Researcher: Our target is a DUF2314 domain-containing protein from Sphingomonadales, possibly just one domain of it: MKRAHLALAFALALTALPLSAAPQDTRQRDDIAPLSIDKDDRAMNAARAEARRTLPAFLALLANPPEGTGGYAIKFPLEGWEHIWVNELEIDGKVIVGQLANYPEQDGYEIGQSVRVPISQITDWGYRSAKGVMQGHFTTRVLLTRIAPADAAQIRDDMGWSE

The binder is a nanobody, numbered sequentially along its chain, starting as: EVQLVESGGGLVQTGDSLRLSCAASGSIFRLSTIAWFRQAPGKQRELVARVSSRGVAKYADFAKVRFTISRDTAKQTVYLQMSSLRPEDTAVYYCAVRFDVNQYWGQGTQVTVSS

Predicted starting complex, target first:
Amino acid sequence: MKRAHLALAFALALTALPLSAAPQDTRQRDDIAPLSIDKDDRAMNAARAEARRTLPAFLALLANPPEGTGGYAIKFPLEGWEHIWVNELEIDGKVIVGQLANYPEQDGYEIGQSVRVPISQITDWGYRSAKGVMQGHFTTRVLLTRIAPADAAQIRDDMGWSE
Amino acid sequence: EVQLVESGGGLVQTGDSLRLSCAASGSIFRLSTIAWFRQAPGKQRELVARVSSRGVAKYADFAKVRFTISRDTAKQTVYLQMSSLRPEDTAVYYCAVRFDVNQYWGQGTQVTVSS
């Protein structure tokens, strides 16, 4: 893990590169939550594929945000496995600079830490329309079908998906 | 619905121990990292510790030695065991969970450590 990050200003976050020893995850962990990260999960894979297919349109919006929009975020696999949201986005060529928006499990990372995400690694995206409706969030939509209805209903309402 | 309920706060003396509890709704508990934050009077809310759905715990530097976070899957509860409490630990302690881009907070529980 690199620790040479600076406080808050323009700290250049140095992410440890994964050793990517082509670790193939050949099976889902059955002792993890029912919505665990199953690489054979057809619905999640389809959601990620749709996010990637539509990513160019999202990047165009990010580059020139329409008035009243906000909440621009992307999701990527931190160190190749930890799918995590990033907000406070800025485009820097083929890289998106932003801040980790979830609580990382991995050592050496903290919520709010600056990260640089290659566009090729983005697996989901989202933003809030001028009417307050969250757009994208394709993997979120799948996850909501897998939790208790009352929890899902509240989260859908928070996302503007109630009607 | 997404709910977080803290308990276990109170008034204690320097050197005492205290265990805080955070009960979370079942489906969110299984999927999410649950964190403890604290906010002392006049200060910003700060992260204390967090534990992932897989049981991986992480701590702020000030908490590493004296505090332990854990989760009990059977009770759907996350605990913060605080030891060797000091007056500077006086704060309202909150549990929190993030689901995607949404953050949810409990109501907080007061911990007061007297000299």
């Amino acid at each position: 893990m690199k620790r040479a990050h600076l406080a808050l200003a323009f700290a250049l976050a140095l992410t440890a590169l994964p050793l990517s020893a082509a670790p193939q995850d050949t099976r889902q962990r059955d002792d993890i939550a029912p919505l665990s990260i199953d690489k054979d999960d057809r619905a999640m894979n389809a959601a990620r594929a749709e996010a990637r297919r539509t990513l160019p349109a999202f990047l165009a919006l990010l580059a020139n945000p329409p008035e009243g929009t906000g909440g621009y975020a992307i999701k990527f696999p931190l160190e190749g496995w930890e799918h995590i949201w990033v907000n406070e986005l800025e485009i820097d060529g083929k890289v998106i600079v932003g801040q980790l928006a979830n609580y990382p499990e991995q050592d050496g990372y903290e919520i709010g830490q600056s990260v640089r995400v290659p566009i090729s690694q983005i697996t989901d995206w989202g933003y809030r329309s001028a009417k307050g409706v969250m757009q994208g969030h394709f993997t979120t939509r799948v996850l909501l079908t897998r939790i208790a209805p009352a929890d899902a209903a509240q989260i859908r309402d928070d996302m503007g998906w109630s009607e | 619905e997404v709910q977080l309920v803290e308990s276990g706060g109170g008034l204690v003396q320097t050197g005492d121990s205290l265990r805080l509890s955070c009960a979370a709704s079942g489906s969110i508990f299984r999927l999410s990292t649950i964190a403890w934050f604290r906010q002392a009077p006049g200060k910003q809310r700060e992260l204390v510790a967090r534990v992932s759905s897989r049981g991986v715990a992480k701590y702020a530097d000030f908490a590493k030695v004296r505090f332990t976070i854990s989760r009990d899957t059977a009770k759907q509860t996350v605990y913060l065991q605080m030891s060797s409490l000091r007056p500077e630990d006086t704060a309202v302690y909150y549990c929190a969970v993030r689901f995607d881009v949404n953050q949810y907070w409990g109501q907080g529980t007061q911990v007061t450590v007297s000299s």

What is the site like?

Modeller: The target offers a loop bearing Tyr103 and Glu105, a strand bearing Trp85, and a helical region with Leu143, Leu144, Asp151 and Ile155. All structures and binding changes here are computed, with no measurement to confirm them.

Researcher: The first trial swaps binder Arg54 to Gln and Phe99 to Asn. Arg54, in CDR2, forms a salt bridge with target Glu105; Phe99, in CDR3, rests against target Leu143, Leu144 and Ile155.

Modeller: The pair is strongly disfavored by the calculation, and no reliable pose emerges. Removing the charge or putting a small amide against greasy side chains could each be responsible.

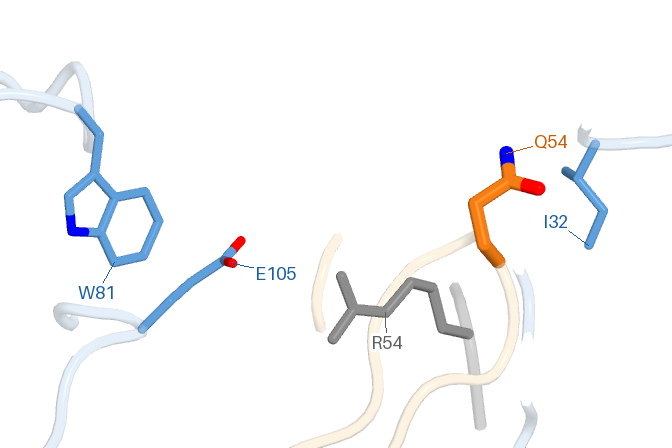
Arg54 to Gln near target Ile32, Trp81 and Glu105, with the old side chain gray, the new one orange and target residues blue. The close-ups each come from a single predicted structure, whose polar contacts are dashed; the text follows the consensus of the predictions, so the two can differ.

Researcher: What about Leu31 to Met with Gln103 to Trp? Leu31, in CDR1, grazes target Ile147, and binder Gln103 hydrogen-bonds to target Tyr103.

Modeller: That scores below the starting design. Met31 settles against Ile147 and Trp103 against the tyrosine, but the hydrogen bond goes, as does binder Thr33's contact with that ring. The added bulk may not repay those losses.

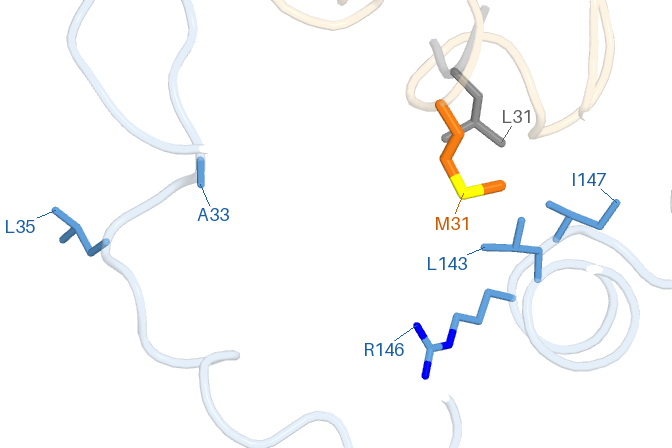
Leu31 to Met near target Leu143, Arg146 and Ile147.

Researcher: And Thr33 to Asn with Asn102 to Asp? Thr33 touches target Tyr103, while binder Asn102 brushes target Ile155, Asp158 and Met159.

Modeller: Computed binding goes down, and the nanobody docks differently. Asn33 hydrogen-bonds to target Glu105, and Asp102 has no lasting partner. A negative charge may suit that greasy, acidic neighborhood poorly, though either swap could be the cause.

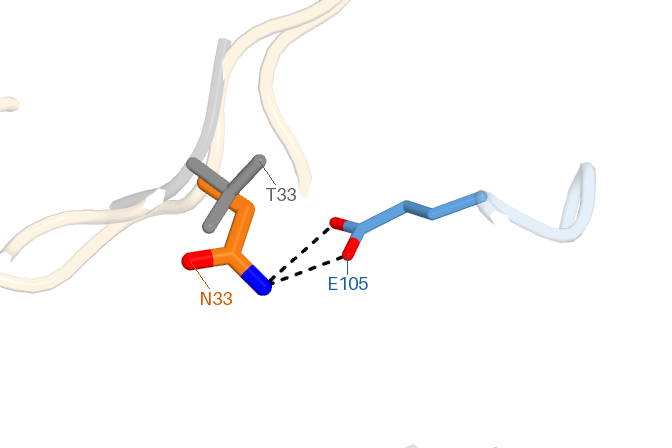
Thr33 to Asn beside target Glu105.

Researcher: Suppose we combine Thr33 to Asp with Val101 to Asp. Thr33 again starts against target Tyr103, and Val101 against target Trp85 and His137.

Modeller: This is predicted to be very harmful, with no dependable binding arrangement. Both swaps put charges beside aromatic rings, where giving up water is probably costly.

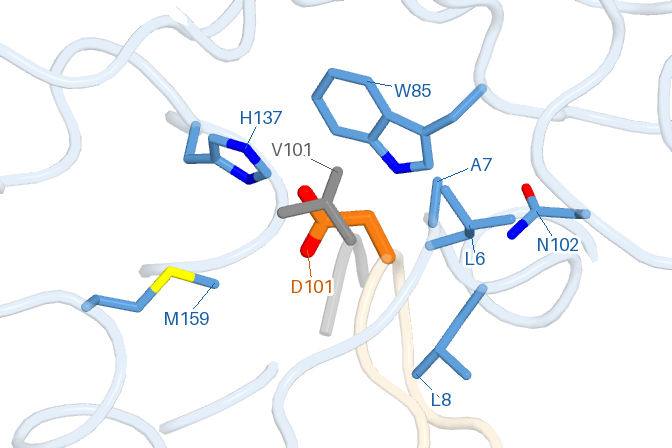
Val101 to Asp near target Trp85, Asn102 and His137.

Researcher: How does Tyr104 to Arg fare alone? That CDR3 tyrosine hydrogen-bonds to target Asp158.

Modeller: It is expected to reduce affinity sharply, and the complex cannot be placed with confidence. Arginine could in principle pair with aspartate, so the contacts don't explain this. The ring might help support CDR3.

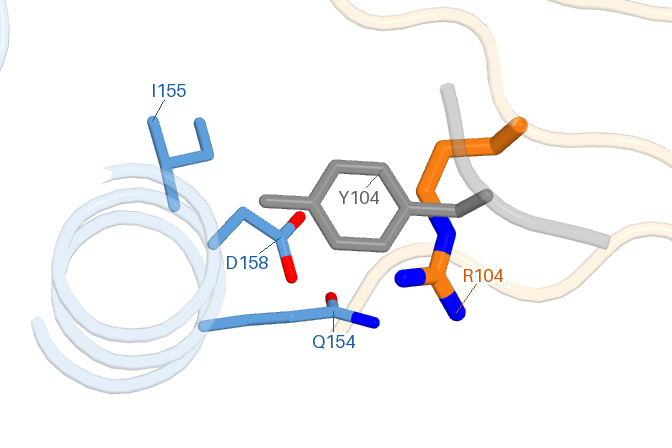
Tyr104 to Arg near target Gln154, Ile155 and Asp158.

Researcher: Take Phe99 to Leu, at the contact with target Leu143, Leu144 and Ile155.

Modeller: It scores far below the starting design. Leu99 keeps only Ile155, the nanobody moves, and binder Ser52 loses its hydrogen bond to target Glu105. Being hydrophobic seems insufficient here; the broad ring apparently spans a patch that leucine cannot.

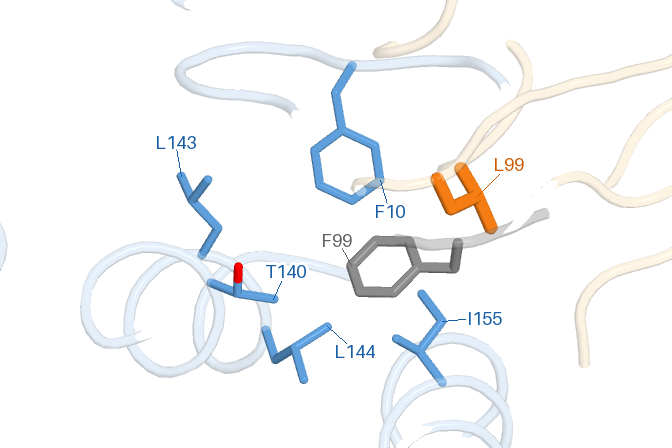
Phe99 to Leu near target Leu143, Leu144 and Ile155.

Researcher: What of Arg30 to Leu with Phe99 to Met? Arg30 has no consistent partner, and Phe99 covers that same patch.

Modeller: Computed binding falls steeply, leaving no trustworthy pose. Given the leucine result, I suspect the missing ring, but the swap at 30 may contribute.

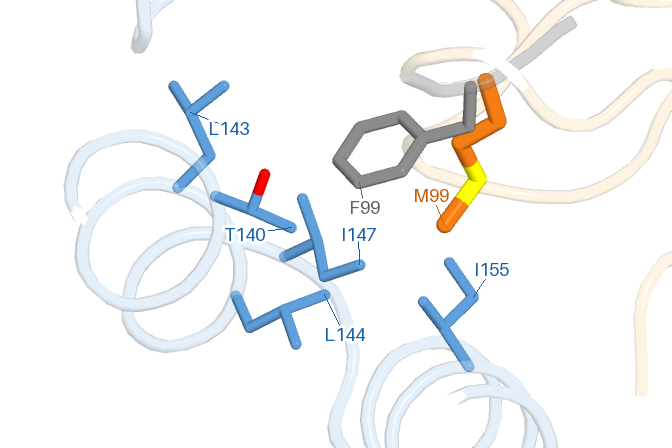
Phe99 to Met near target Leu143, Leu144, Ile147 and Ile155.

Researcher: Consider Asn102 to Phe with Gln103 to Glu. Binder Asn102 skims target Ile155, Asp158 and Met159, and Gln103 hydrogen-bonds to target Tyr103.

Modeller: The calculation favors this pair, so it becomes the best design so far. Phe102 meets target Leu8, Thr140, Ile155 and Met159, while Glu103 keeps the hydrogen bond. In the adjusted pose, binder Ile28 and Phe99 reach target Ile147, although binder Tyr104 lets go of target Asp158. Burying more greasy surface may help, but neither swap is tested alone.

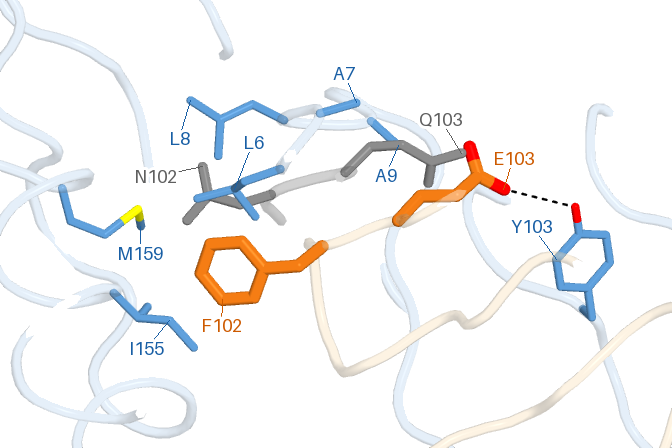
Asn102 to Phe and Gln103 to Glu near target Leu8, Tyr103, Ile155 and Met159.

Researcher: From there, what about Leu31 to Trp with Phe102 to Val? Leu31 lightly touches target Leu35, Leu143, Arg146 and Ile147; Phe102 has the contacts you just described.

Modeller: Together they are predicted to be harmless but no help, and are not kept. Trp31 makes only glancing contact, Val102 retains just Ile155, and Glu103 loses its hydrogen bond. With some repositioning, binder Val101 picks up target Met159 and binder Ala35 picks up target Tyr103, perhaps compensating.

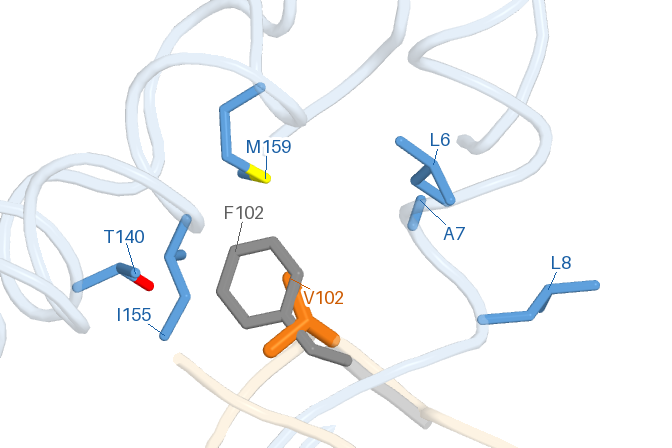
Phe102 to Val near target Thr140, Ile155 and Met159.

Researcher: And Lys58 to Arg? This CDR2 lysine lies against target Glu105 and hydrogen-bonds to the backbone of target Gln106.

Modeller: That is expected to reduce affinity. Arg58 only skirts the target loop from Pro104 to Asp107. The charge is unchanged, so shape probably matters: lysine's compact tip may fit the backbone better than arginine's wide, flat one.

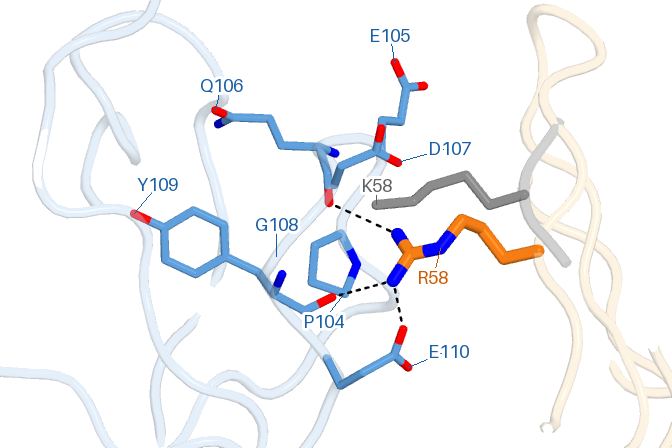
Lys58 to Arg near target Pro104, Glu105, Gln106 and Asp107.

Researcher: What happens with Val56 to Lys and Glu103 to Leu? Val56 leans on target Glu105, and Glu103 hydrogen-bonds to target Tyr103.

Modeller: The variant scores below the best design so far. In a shifted pose, Lys56 gains a salt bridge with target Asp107 and a hydrogen bond to Glu105's backbone, but Leu103 holds nothing steadily. Losing the polar link to the tyrosine may outweigh those gains.

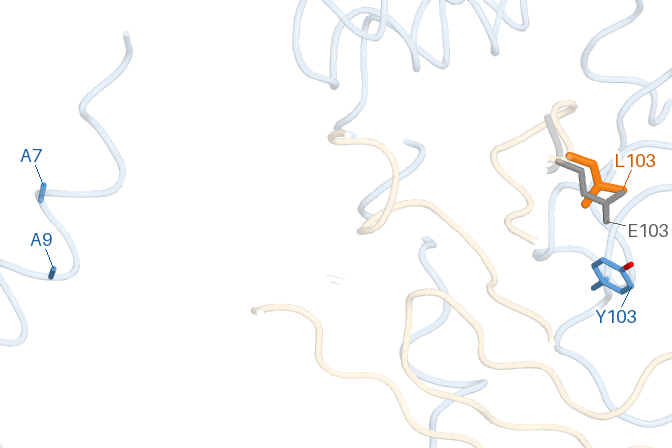
Glu103 to Leu near target Ala7, Ala9 and Tyr103.

Researcher: How about Ile28 to Asn with Ser52 to Thr? Ile28 touches target Ile147, and Ser52 hydrogen-bonds to target Glu105.

Modeller: They are heavily disfavored by the calculation. Both keep their partners, so the contacts explain little. The nanobody does move, separating binder Ser27 from target Ala148 and binder Asp100 from target Leu143.

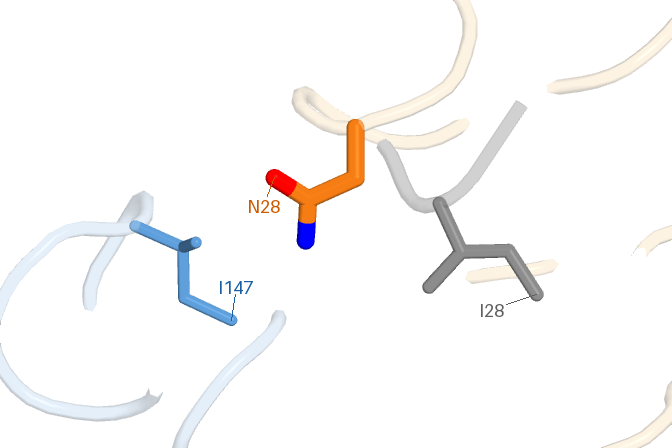
Ile28 to Asn beside target Ile147.

Researcher: Take Gly26 to Arg with Arg98 to Gln. Gly26 just reaches target Asp151; Arg98 lies against target Tyr103 and hydrogen-bonds to the backbone of target Ala101.

Modeller: Computed binding goes up, making this the best design so far. As the pose adjusts, Arg26 forms a salt bridge with Asp151. Gln98 keeps the old contacts and adds hydrogen bonds to target Asn102 and the Tyr103 backbone, plausibly because an amide can both donate and accept. Either swap could carry the gain.

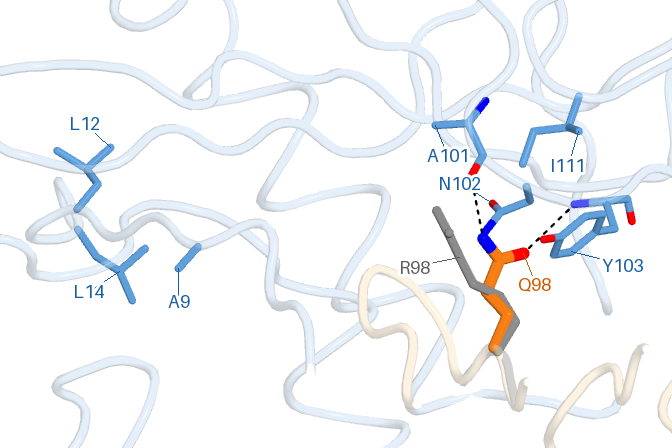
Arg98 to Gln near target Ala101, Asn102 and Tyr103.

Researcher: What about Gln98 to Arg together with Phe99 to Met? Gln98 has those hydrogen bonds, and Phe99 now covers target Leu143, Leu144, Ile147 and Ile155.

Modeller: Predicted affinity drops greatly. Arg98 retains only the Ala101 hydrogen bond, Met99 touches only Ile155, and binder Ser27 and Ile28 lose contacts as the nanobody moves. Earlier designs accommodate Arg98, so the missing ring is the likelier main cause.

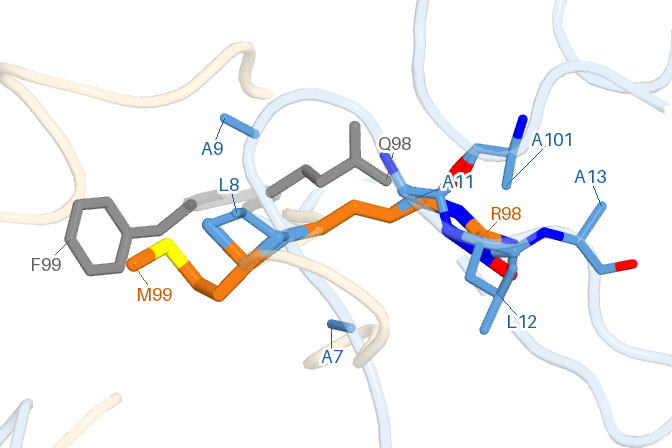
Gln98 to Arg and Phe99 to Met near target Leu8, Ala9 and Ala101.

Researcher: And Val101 to Pro with Phe102 to Ser? Val101 sits against target Trp85 and His137, and Phe102 against target Ile155 and Met159.

Modeller: This scores far below the best design so far. In an altered pose, Pro101 leaves Trp85 and touches target Met134, His137 and Met159, while Ser102 merely grazes target Asp158. Proline may distort CDR3, and serine offers little greasy surface; their effects can't be separated.

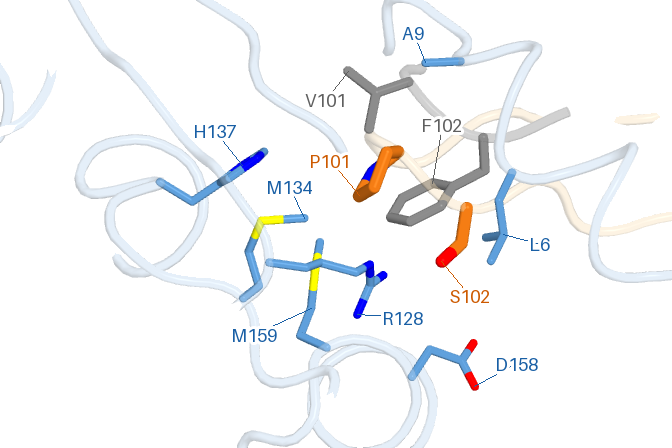
Val101 to Pro and Phe102 to Ser near target Met134, His137, Asp158 and Met159.

Researcher: What does Arg50 to Phe do? This CDR2 arginine touches target Tyr103, hydrogen-bonds to the backbone of target Pro104 and forms a salt bridge with target Glu110.

Modeller: It is predicted to be helpful, and is kept. Phe50 nestles against Tyr103 and Pro104. Both polar links go, and the repositioning costs binder Gln98 its hydrogen bond to the Tyr103 backbone. A ring against tyrosine and proline seems worth more here, perhaps because water competes for the salt bridge.

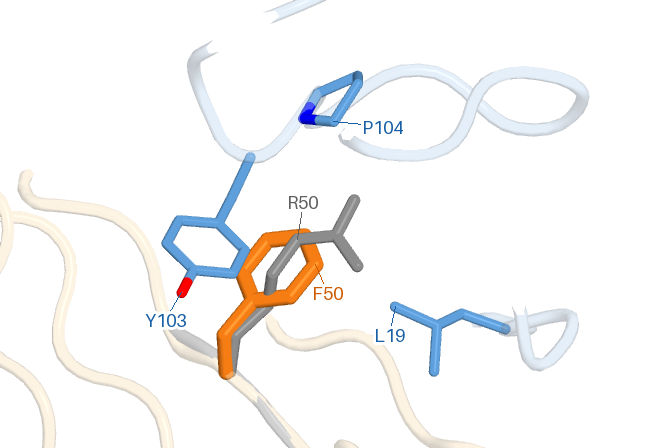
Arg50 to Phe near target Leu19, Tyr103 and Pro104.

Researcher: Which design is best overall?

Modeller: The one carrying Gly26 to Arg, Arg50 to Phe, Arg98 to Gln, Asn102 to Phe and Gln103 to Glu. It scores far above the start, with a confidently predicted interface: EVQLVESGGGLVQTGDSLRLSCAASRSIFRLSTIAWFRQAPGKQRELVAFVSSRGVAKYADFAKVRFTISRDTAKQTVYLQMSSLRPEDTAVYYCAVQFDVFEYWGQGTQVTVSS

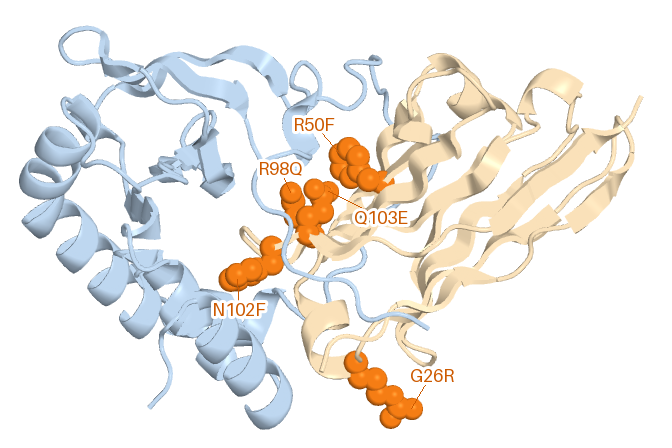
The whole final complex, with the target pale blue, the binder pale orange and side chains that differ from the start as orange spheres.

Researcher: So what does this target want from a binder?

Modeller: The predictions favor hydrophobic cover for its helical patch. That means Phe at binder 99, where every variant without it fares far worse, and probably a nonpolar residue at 102. Beside them, binder Val101 meets target Trp85 and His137, while binder Asp100 anchors to target Lys75, Trp85 and Thr140.

Around target Tyr103, they favor Phe at binder 50 and, on paired evidence only, Thr at 33, Gln at 98 and a hydrogen-bonding residue such as Glu at 103. The target's Glu105 stretch is held by binder Ser52, Arg54 and Lys58. Arg26 is less certain, since its salt bridge is absent from the final model.

The predictions argue against Leu at binder 99 and Arg at 58 or 104, and more tentatively against Asp at 33, 101 or 102 and Pro at 101. At this site, keeping a side chain's charge or greasiness does not appear to be enough unless its shape also fits.